Side-chain preferences of a nanobody against a Xenorhabdus MepB family protein

A protein surface that mixes aromatic rings with charged and polar groups poses a double problem: a binder must shield the rings from water without stripping the polar groups of their partners. The largely helical site studied here, on a MepB family protein from Xenorhabdus, was such a surface. Every verdict on binding came from a predicted interface, with structures and outcomes alike computed rather than measured.

The target sequence, possibly one domain of the protein, was: MGQFVTLWKRPTPDSEIMPFEQRDNIDFCMIATHSGNKKGIFLFNTHILIKKGIFSTQAKAGKRAIRIYPSWVSPISKQAIQTQKWQSSYFINLANQIAAFEQFHKLFSYRDY

The starting nanobody was: QVQLVESGGGLVQAGDSLRLSCAASGRTFSLVEMGWFRQAPGKERERVASIILIVGLTDYADSVKGRFTISRDNAKRTLYLQMNTLKPEDTAVYYCAAFDAYGDYYWGQGTQVTVSS

Predicted structure:
Amino acid sequence: MGQFVTLWKRPTPDSEIMPFEQRDNIDFCMIATHSGNKKGIFLFNTHILIKKGIFSTQAKAGKRAIRIYPSWVSPISKQAIQTQKWQSSYFINLANQIAAFEQFHKLFSYRDY
Amino acid sequence: QVQLVESGGGLVQAGDSLRLSCAASGRTFSLVEMGWFRQAPGKERERVASIILIVGLTDYADSVKGRFTISRDNAKRTLYLQMNTLKPEDTAVYYCAAFDAYGDYYWGQGTQVTVSS
């Protein structure tokens, strides 16, 4: 089963919650998840979040929440399987610390190293 | 903005232990990774140890594995490097570094560690 994760902002203290937008200048979104002993992180870049309709653009409203599907779940519905498939490229399983550290740096880039 | 201040360096004998500290202040909530780097005279700066803060995932240079331990006290916003069984080749200026979610990084001023035989 996927996990529900809220992903929204409040532009002013009295405004409604709304999805993040392309113009918010967010480079990455990192989400930690676990199930018992199993631990992982999703590291999404802005490009994929826009492509999947999660961050808002001028043409399309984004989402206030998403479901994440770590490698240790086995979703049944067609939509959930498709979601897990694209999310898997951004998932880091922490079971092997060396491999996880390398995958983190493959997905996350520092600007002026 | 993040400010990093190292302390704990000094002159020690081979085989001794030393603990470095790095106090972080400012907008530390956006930090995703911290680490220790060192630079010996005439050499390029090299990574010694790193930690991914949200999950505590650590990694070490081969030359220090089993001797050095990186850790963090989240309540004090302090990064540590415990250095055991020090060797003369560990002599260097040690720098604390932090990396944020925006891809930017921050460096401390460095602290000298000198290991005599």

Residues were numbered sequentially along each chain, not by an antibody convention. In the starting model, the binder's CDR2 loop gathered Ser50, Ile52, Leu57 and Asp59 around target Phe101. In CDR1, Val32 lay against target Met30 and Phe108, while Glu33 hydrogen-bonded to target His105 and Tyr110. CDR3 reached target Tyr110 and Arg111. All changes were made in the binder, and each variant was built on and compared with the best design so far, termed the baseline.

The variant combining Ile52Tyr and Tyr105Lys was predicted to bind worse. Ile52 had rested against target Phe101 and Phe104, whereas binder Tyr105 had only grazed target Tyr113. A bulky phenol may have fitted poorly beside the two rings, but the variant could not be placed reliably enough to tell.

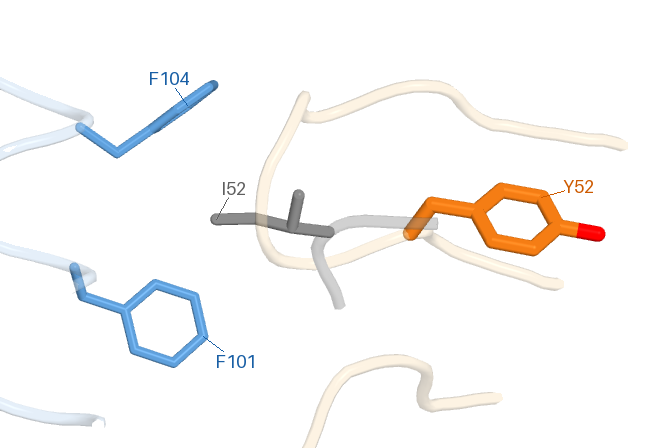
Ile52Tyr beside target Phe101 and Phe104, with the old side chain gray, the new one orange and target residues blue. Each close-up shows one of several predicted models, with close polar atoms joined by dashes; only those that persist from model to model count as bonds in the text.

Ile52Leu with Gly103Thr was disfavored by the calculation. The backbone of Gly103 had hydrogen-bonded to that of target Arg111. No dependable pose emerged, although threonine might have restricted the loop, and leucine's different branching might have altered the fit against target Phe101 and Phe104.

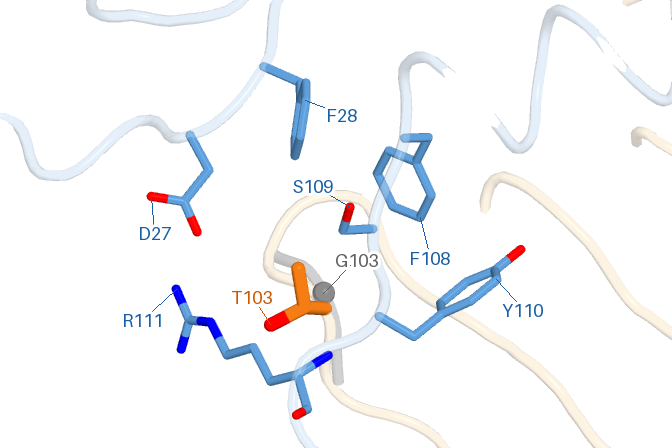
Gly103Thr, laid onto the baseline pose, near target Asp27, Phe28 and Phe108 through Arg111.

Leu57Thr and Asp59Phe together lowered predicted binding. Leu57 had spanned target Gln97, Ala100 and Phe101, and Asp59 had also touched that ring. The new contacts were uncertain, but the shorter, more polar threonine plausibly gave up coverage that an added phenylalanine could not replace.

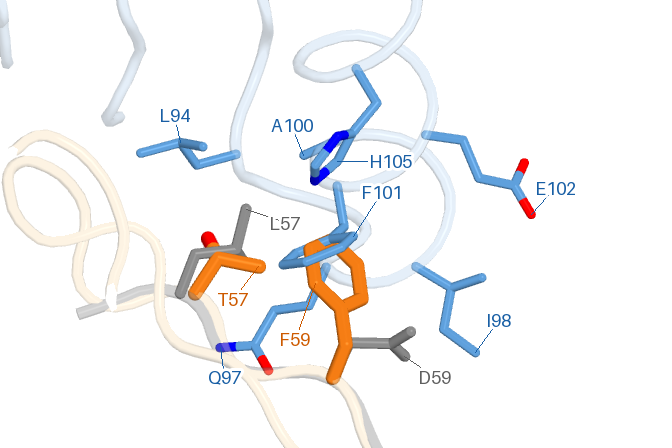
Leu57Thr and Asp59Phe, laid onto the baseline pose, near target Gln97, Ala100 and Phe101.

Ser30Gly with Asp100Gln was favored by the calculation and became the baseline. Neither new residue held a steady target contact; previously, Ser30 had held none and Asp100 had only brushed target Phe108. The pose shifted, however, bringing binder Val55 and Leu57 onto target Phe104 and binder Ala101 onto target Phe28. Binder Val32 left target Met30, Val55 left target Leu94, and Gly103 lost its backbone bond to target Arg111. Added flexibility or the removal of a charge may have let the loops resettle.

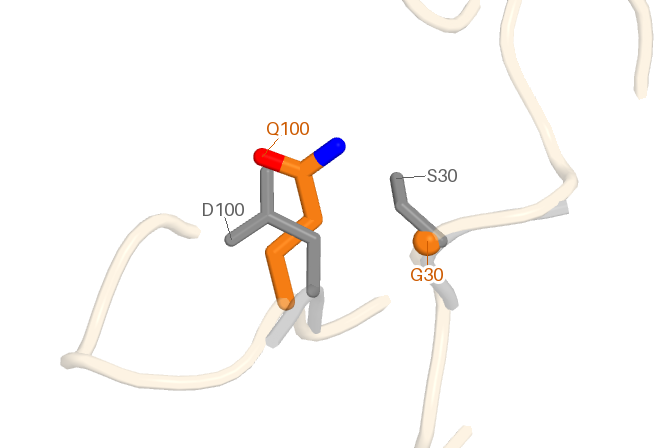
Asp100Gln and Ser30Gly, with the old binder laid onto the new pose and no target residue close enough to draw.

The variant carrying Ser50Arg and Tyr102Trp was predicted to bind better, and both changes were kept. Arg50 retained serine's contact with target Phe101 and added a salt bridge to target Glu102, a dual role suited to its long aliphatic stem and charged tip. Like the tyrosine, Trp102 touched target Asp27 and Tyr110 and shared a backbone hydrogen bond with Phe108; it lost a bond to the Asp27 backbone but gained contact with target Phe28. Either change could have supplied the benefit.

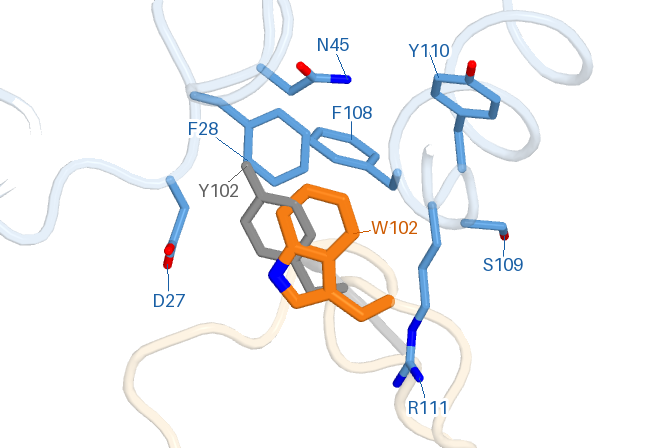
Tyr102Trp among target Asp27, Phe28, Phe108 and Tyr110.

Val32Trp with Arg50His was strongly disfavored. Val32 had lain against target Phe108, where an indole may have been too large, and histidine, shorter than arginine and mostly neutral, was unlikely to preserve the bridge to target Glu102. The model offered no trustworthy arrangement to check either idea.

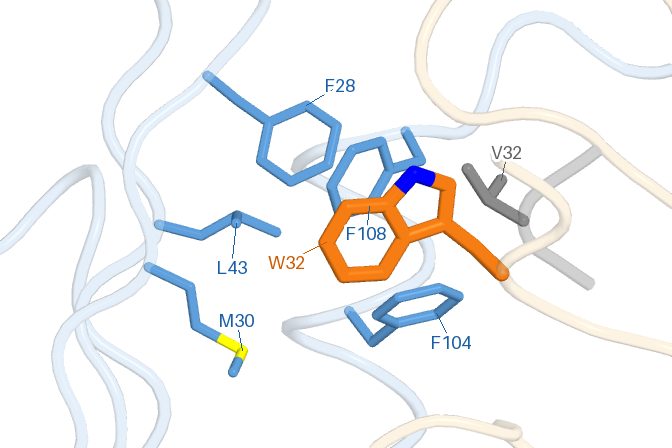
Val32Trp near target Phe28, Met30, Phe104 and Phe108.

Val32Leu, Ile52Pro and Val55Phe together made predicted binding far worse. The original residues had covered a hydrophobic patch formed by target Met30, Phe101, Phe104 and Phe108. All the replacements were nonpolar, suggesting a problem of shape or of proline's backbone constraint, although their placement remained unresolved.

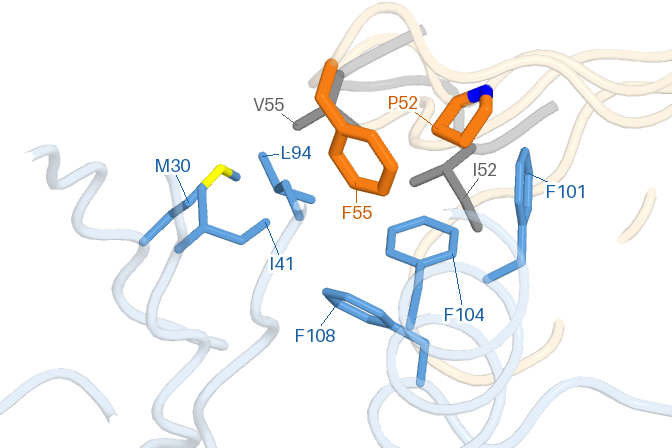
Val55Phe and Ile52Pro near target Met30, Phe101, Phe104 and Phe108.

The pairing of Glu33Asp and Ala101Pro was heavily disfavored by the calculation. Asp33 kept glutamate's contact with target Phe101 and its hydrogen bond to His105, and now also pressed against that histidine. Binder Pro101 kept target Phe28 and added Phe108, while binder Val55 lost target Phe104. These contacts did not explain so large a decline.

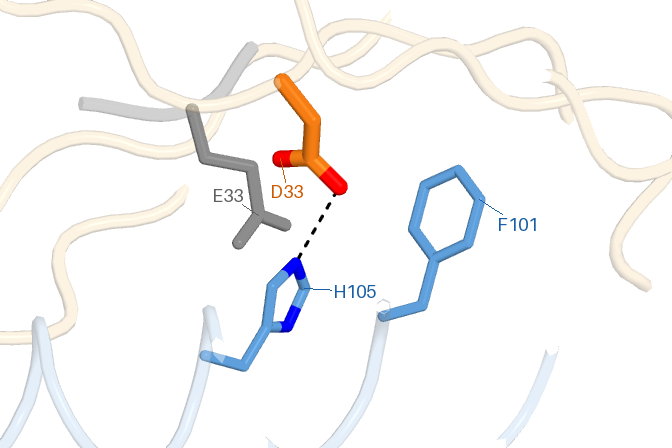
Glu33Asp beside target Phe101 and His105.

With Val32Met and Arg50Trp, the nanobody was predicted to bind far worse. Tryptophan could not replace arginine's charge opposite target Glu102, and methionine may have been too long for valine's place against target Phe108. No reliable binding geometry was obtained.

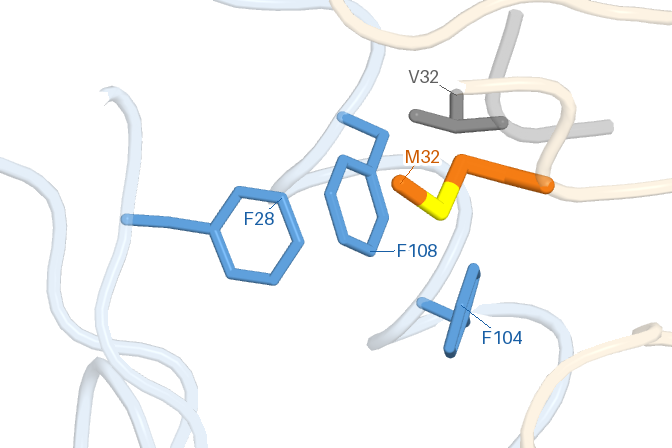
Val32Met near target Phe28, Phe104 and Phe108.

Arg50Tyr combined with Ile54Thr also fared far worse in the calculation. The changes removed the cation paired with target Glu102 and introduced a hydroxyl where Ile54 had met target Met30. Both could have been costly, but the pose was too uncertain to interpret.

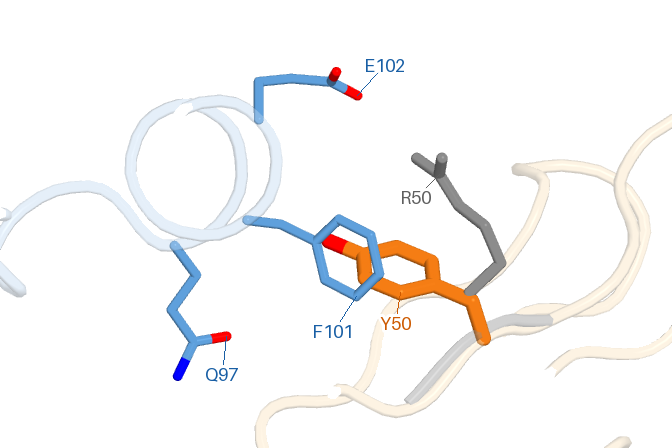
Arg50Tyr, laid onto the baseline pose, near target Gln97, Phe101 and Glu102.

Arg50Phe and Ile54Val sharply reduced predicted binding. Phe50 lost the salt bridge to target Glu102 and scarcely reached target Phe101, so the new ring brought little aromatic packing in exchange. Val54 still met target Met30, and binder Val55 gained target Ile41, making position 50 the likelier source of the penalty.

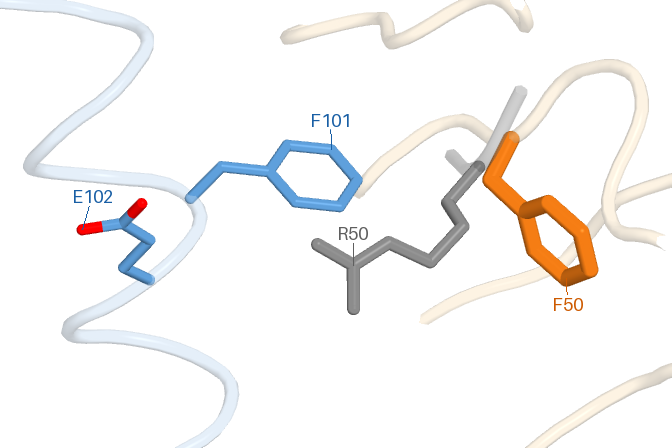
Arg50Phe beside target Phe101 and Glu102.

The variant bearing Arg50Ser, Phe99Arg and Ala101Pro was disfavored. Ser50 touched target Phe101 without bridging to Glu102. Where Phe99 had lain against target His105, Phe108 and Ser109, Arg99 kept the Phe108 contact and hydrogen-bonded to its backbone and to Ser109. Binder Pro101 stayed on target Phe28. Elsewhere, binder Ile52 gained target Phe108 and Trp102 bonded to the target Tyr110 backbone, while Glu33 left target Phe101. The lost salt bridge may have outweighed the additions.

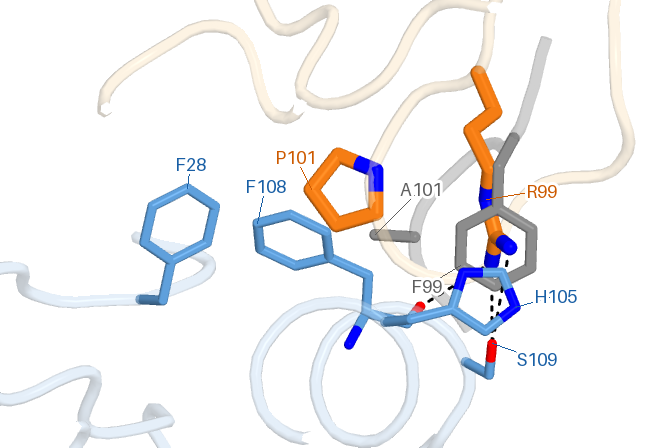
Phe99Arg and Ala101Pro with target Phe28, His105, Phe108 and Ser109.

Arg50Ala with Gly103Leu was predicted to bind worse. Alanine preserved contact with target Phe101 but could not pair with Glu102. Gly103 had skimmed target Ser109, and leucine found no lasting partner, so it apparently offered nothing to offset the missing charge.

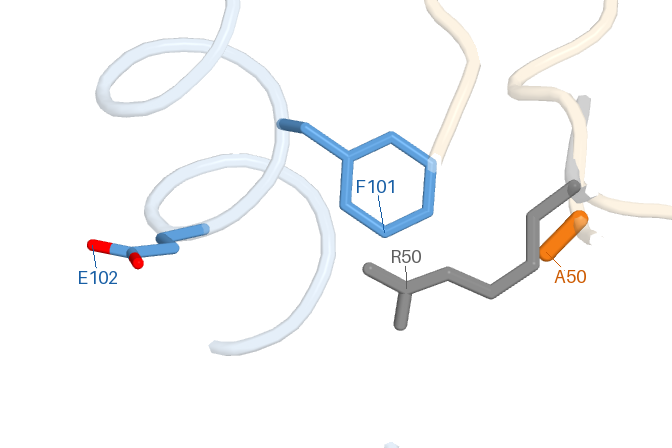
Arg50Ala beside target Phe101 and Glu102.

Val32Leu and Glu33Asn were strongly disfavored as a pair. Val32 had contacted target Phe108, while Glu33 had touched target Phe101 and hydrogen-bonded to His105. The complex could not be modelled with confidence; leucine's extra bulk and asparagine's shorter reach and lack of charge were all possible causes.

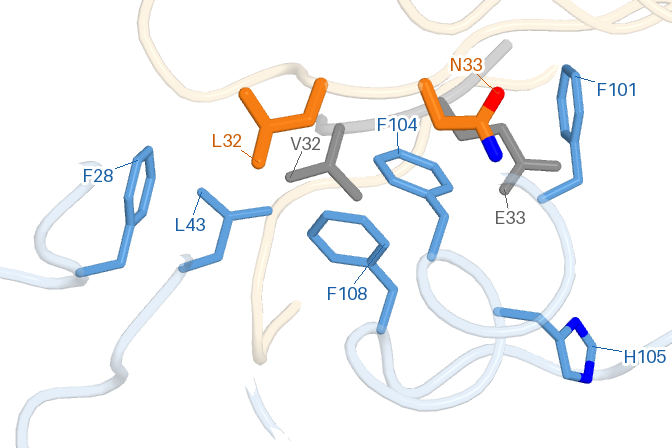
Val32Leu and Glu33Asn near target Phe101, Phe104, His105 and Phe108.

Phe99Arg, Gln100Tyr and Trp102Tyr together were favored by the calculation, giving a new baseline. Arg99 replaced phenylalanine's packing with hydrogen bonds to target His105 and Ser109 and to the backbones of His105 and Phe108. Its guanidinium plausibly suited the end of this helix, where carbonyl groups tend to lack partners. Tyr102 gave up target Asp27, kept Phe28, Tyr110 and the backbone bond to Phe108, and added packing against Phe108, Ser109 and Arg111. Binder Tyr100, like glutamine, made no persistent contact, and Glu33 lost its contact with target Phe101. Unlike the earlier Arg99 variant, this one retained Arg50, although no single change could be credited.

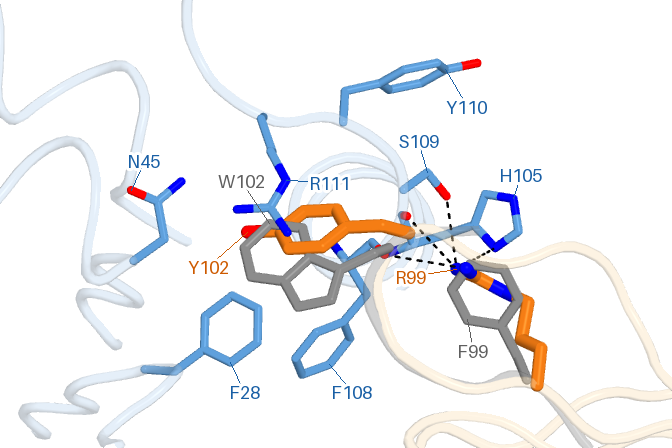
Trp102Tyr and Phe99Arg near target Phe28, His105 and Phe108 through Arg111.

Arg50Ala with Tyr102Ser was predicted to bind far worse. Ala50 again kept target Phe101 and lost Glu102. Ser102 preserved the backbone bond to target Phe108 and added hydrogen bonds to Tyr110 and Arg111, but forfeited the ring's broad packing. The drop exceeded that of the earlier Ala50 variant, suggesting that the ring mattered, although the baselines differed.

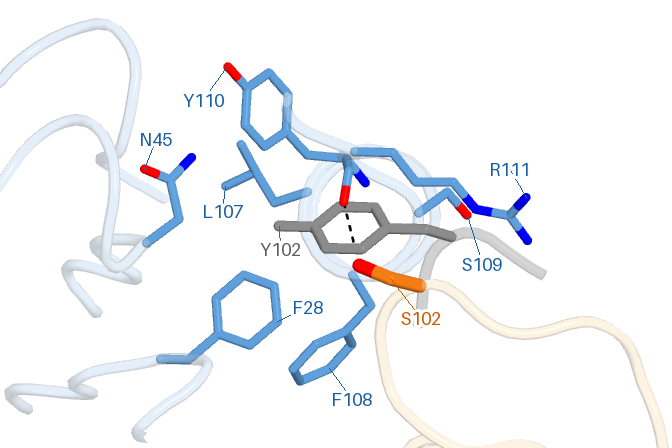
Tyr102Ser near target Phe28 and Leu107 through Arg111.

The combination of Glu33Ala, Ile52Met and Tyr100Thr was strongly disfavored. No credible pose was found, but alanine could not maintain the side-chain hydrogen bond to target His105, and flexible methionine may have fitted target Phe101 and Phe104 less snugly than isoleucine. Binder Tyr100 had no stable contact to lose.

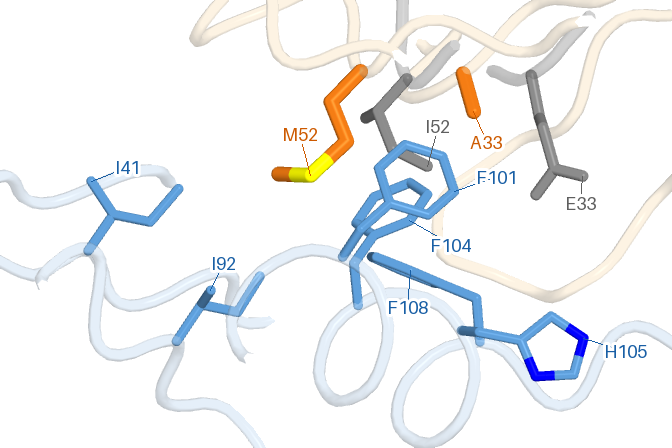
Ile52Met and Glu33Ala near target Phe101, Phe104, His105 and Phe108.

Thr58Val with Tyr102Phe gave worse predicted binding. Binder position 58 only brushed target Phe101 with either side chain. Phe102 retained tyrosine's contacts except that with target Ser109, hinting that the hydroxyl helped seat the ring, though an effect of Val58 could not be excluded.

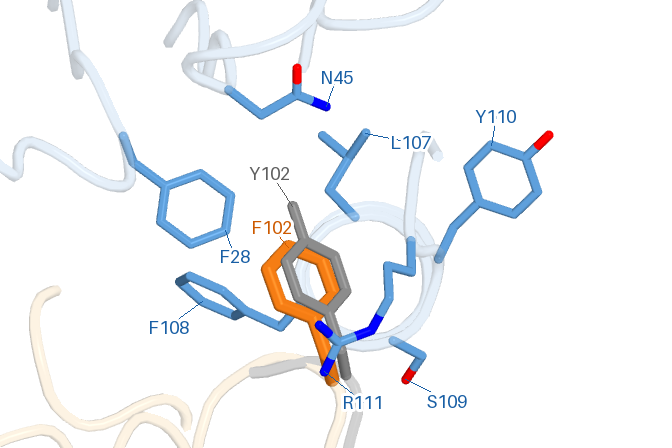
Tyr102Phe near target Phe28, Asn45 and Leu107 through Arg111.

The best design overall carried Ser30Gly, Ser50Arg, Phe99Arg and Asp100Tyr, with position 102 restored to tyrosine. It was predicted to bind far better than the starting nanobody, with moderate confidence in the modelled interface.

Its sequence was: QVQLVESGGGLVQAGDSLRLSCAASGRTFGLVEMGWFRQAPGKERERVARIILIVGLTDYADSVKGRFTISRDNAKRTLYLQMNTLKPEDTAVYYCAARYAYGDYYWGQGTQVTVSS

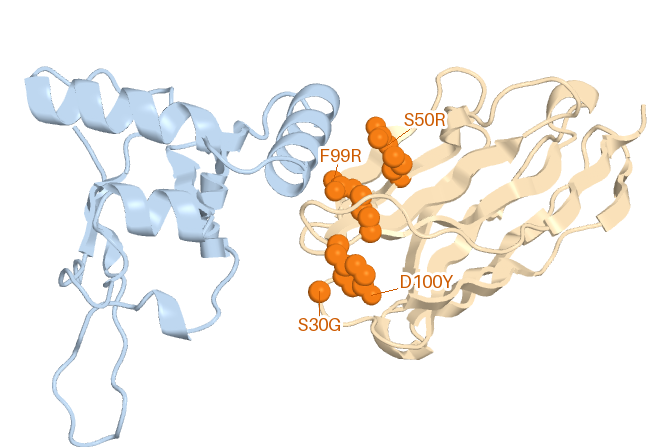
The whole final complex, with the target pale blue, the binder pale orange and side chains differing from the start as orange spheres.

Taken together, the predictions favored aliphatic side chains over the target's hydrophobic patch. Binder Val32, Ile52, Ile54, Val55, Leu57 and Ala101 collectively covered target Phe28, Met30, Phe101, Phe104 and Phe108. Around them, the preferred binder offered Arg50 to target Glu102, Glu33 to target His105, and the hydrogen-bond donors of Arg99 to the helix end. Binder position 102 was best served by an aromatic ring, tyrosine in the best design, lying against target Phe28 and Phe108 through Arg111. Binder positions 30 and 100 carried no steady contact.

Because changes were always made in groups, each preference remained an inference. Within that limit, the predictions argued against replacing binder Arg50, especially with a ring, enlarging Val32, substituting Ile52, shortening Glu33, placing threonine at position 54 or 57, or trading the ring at 102 for a small polar side chain.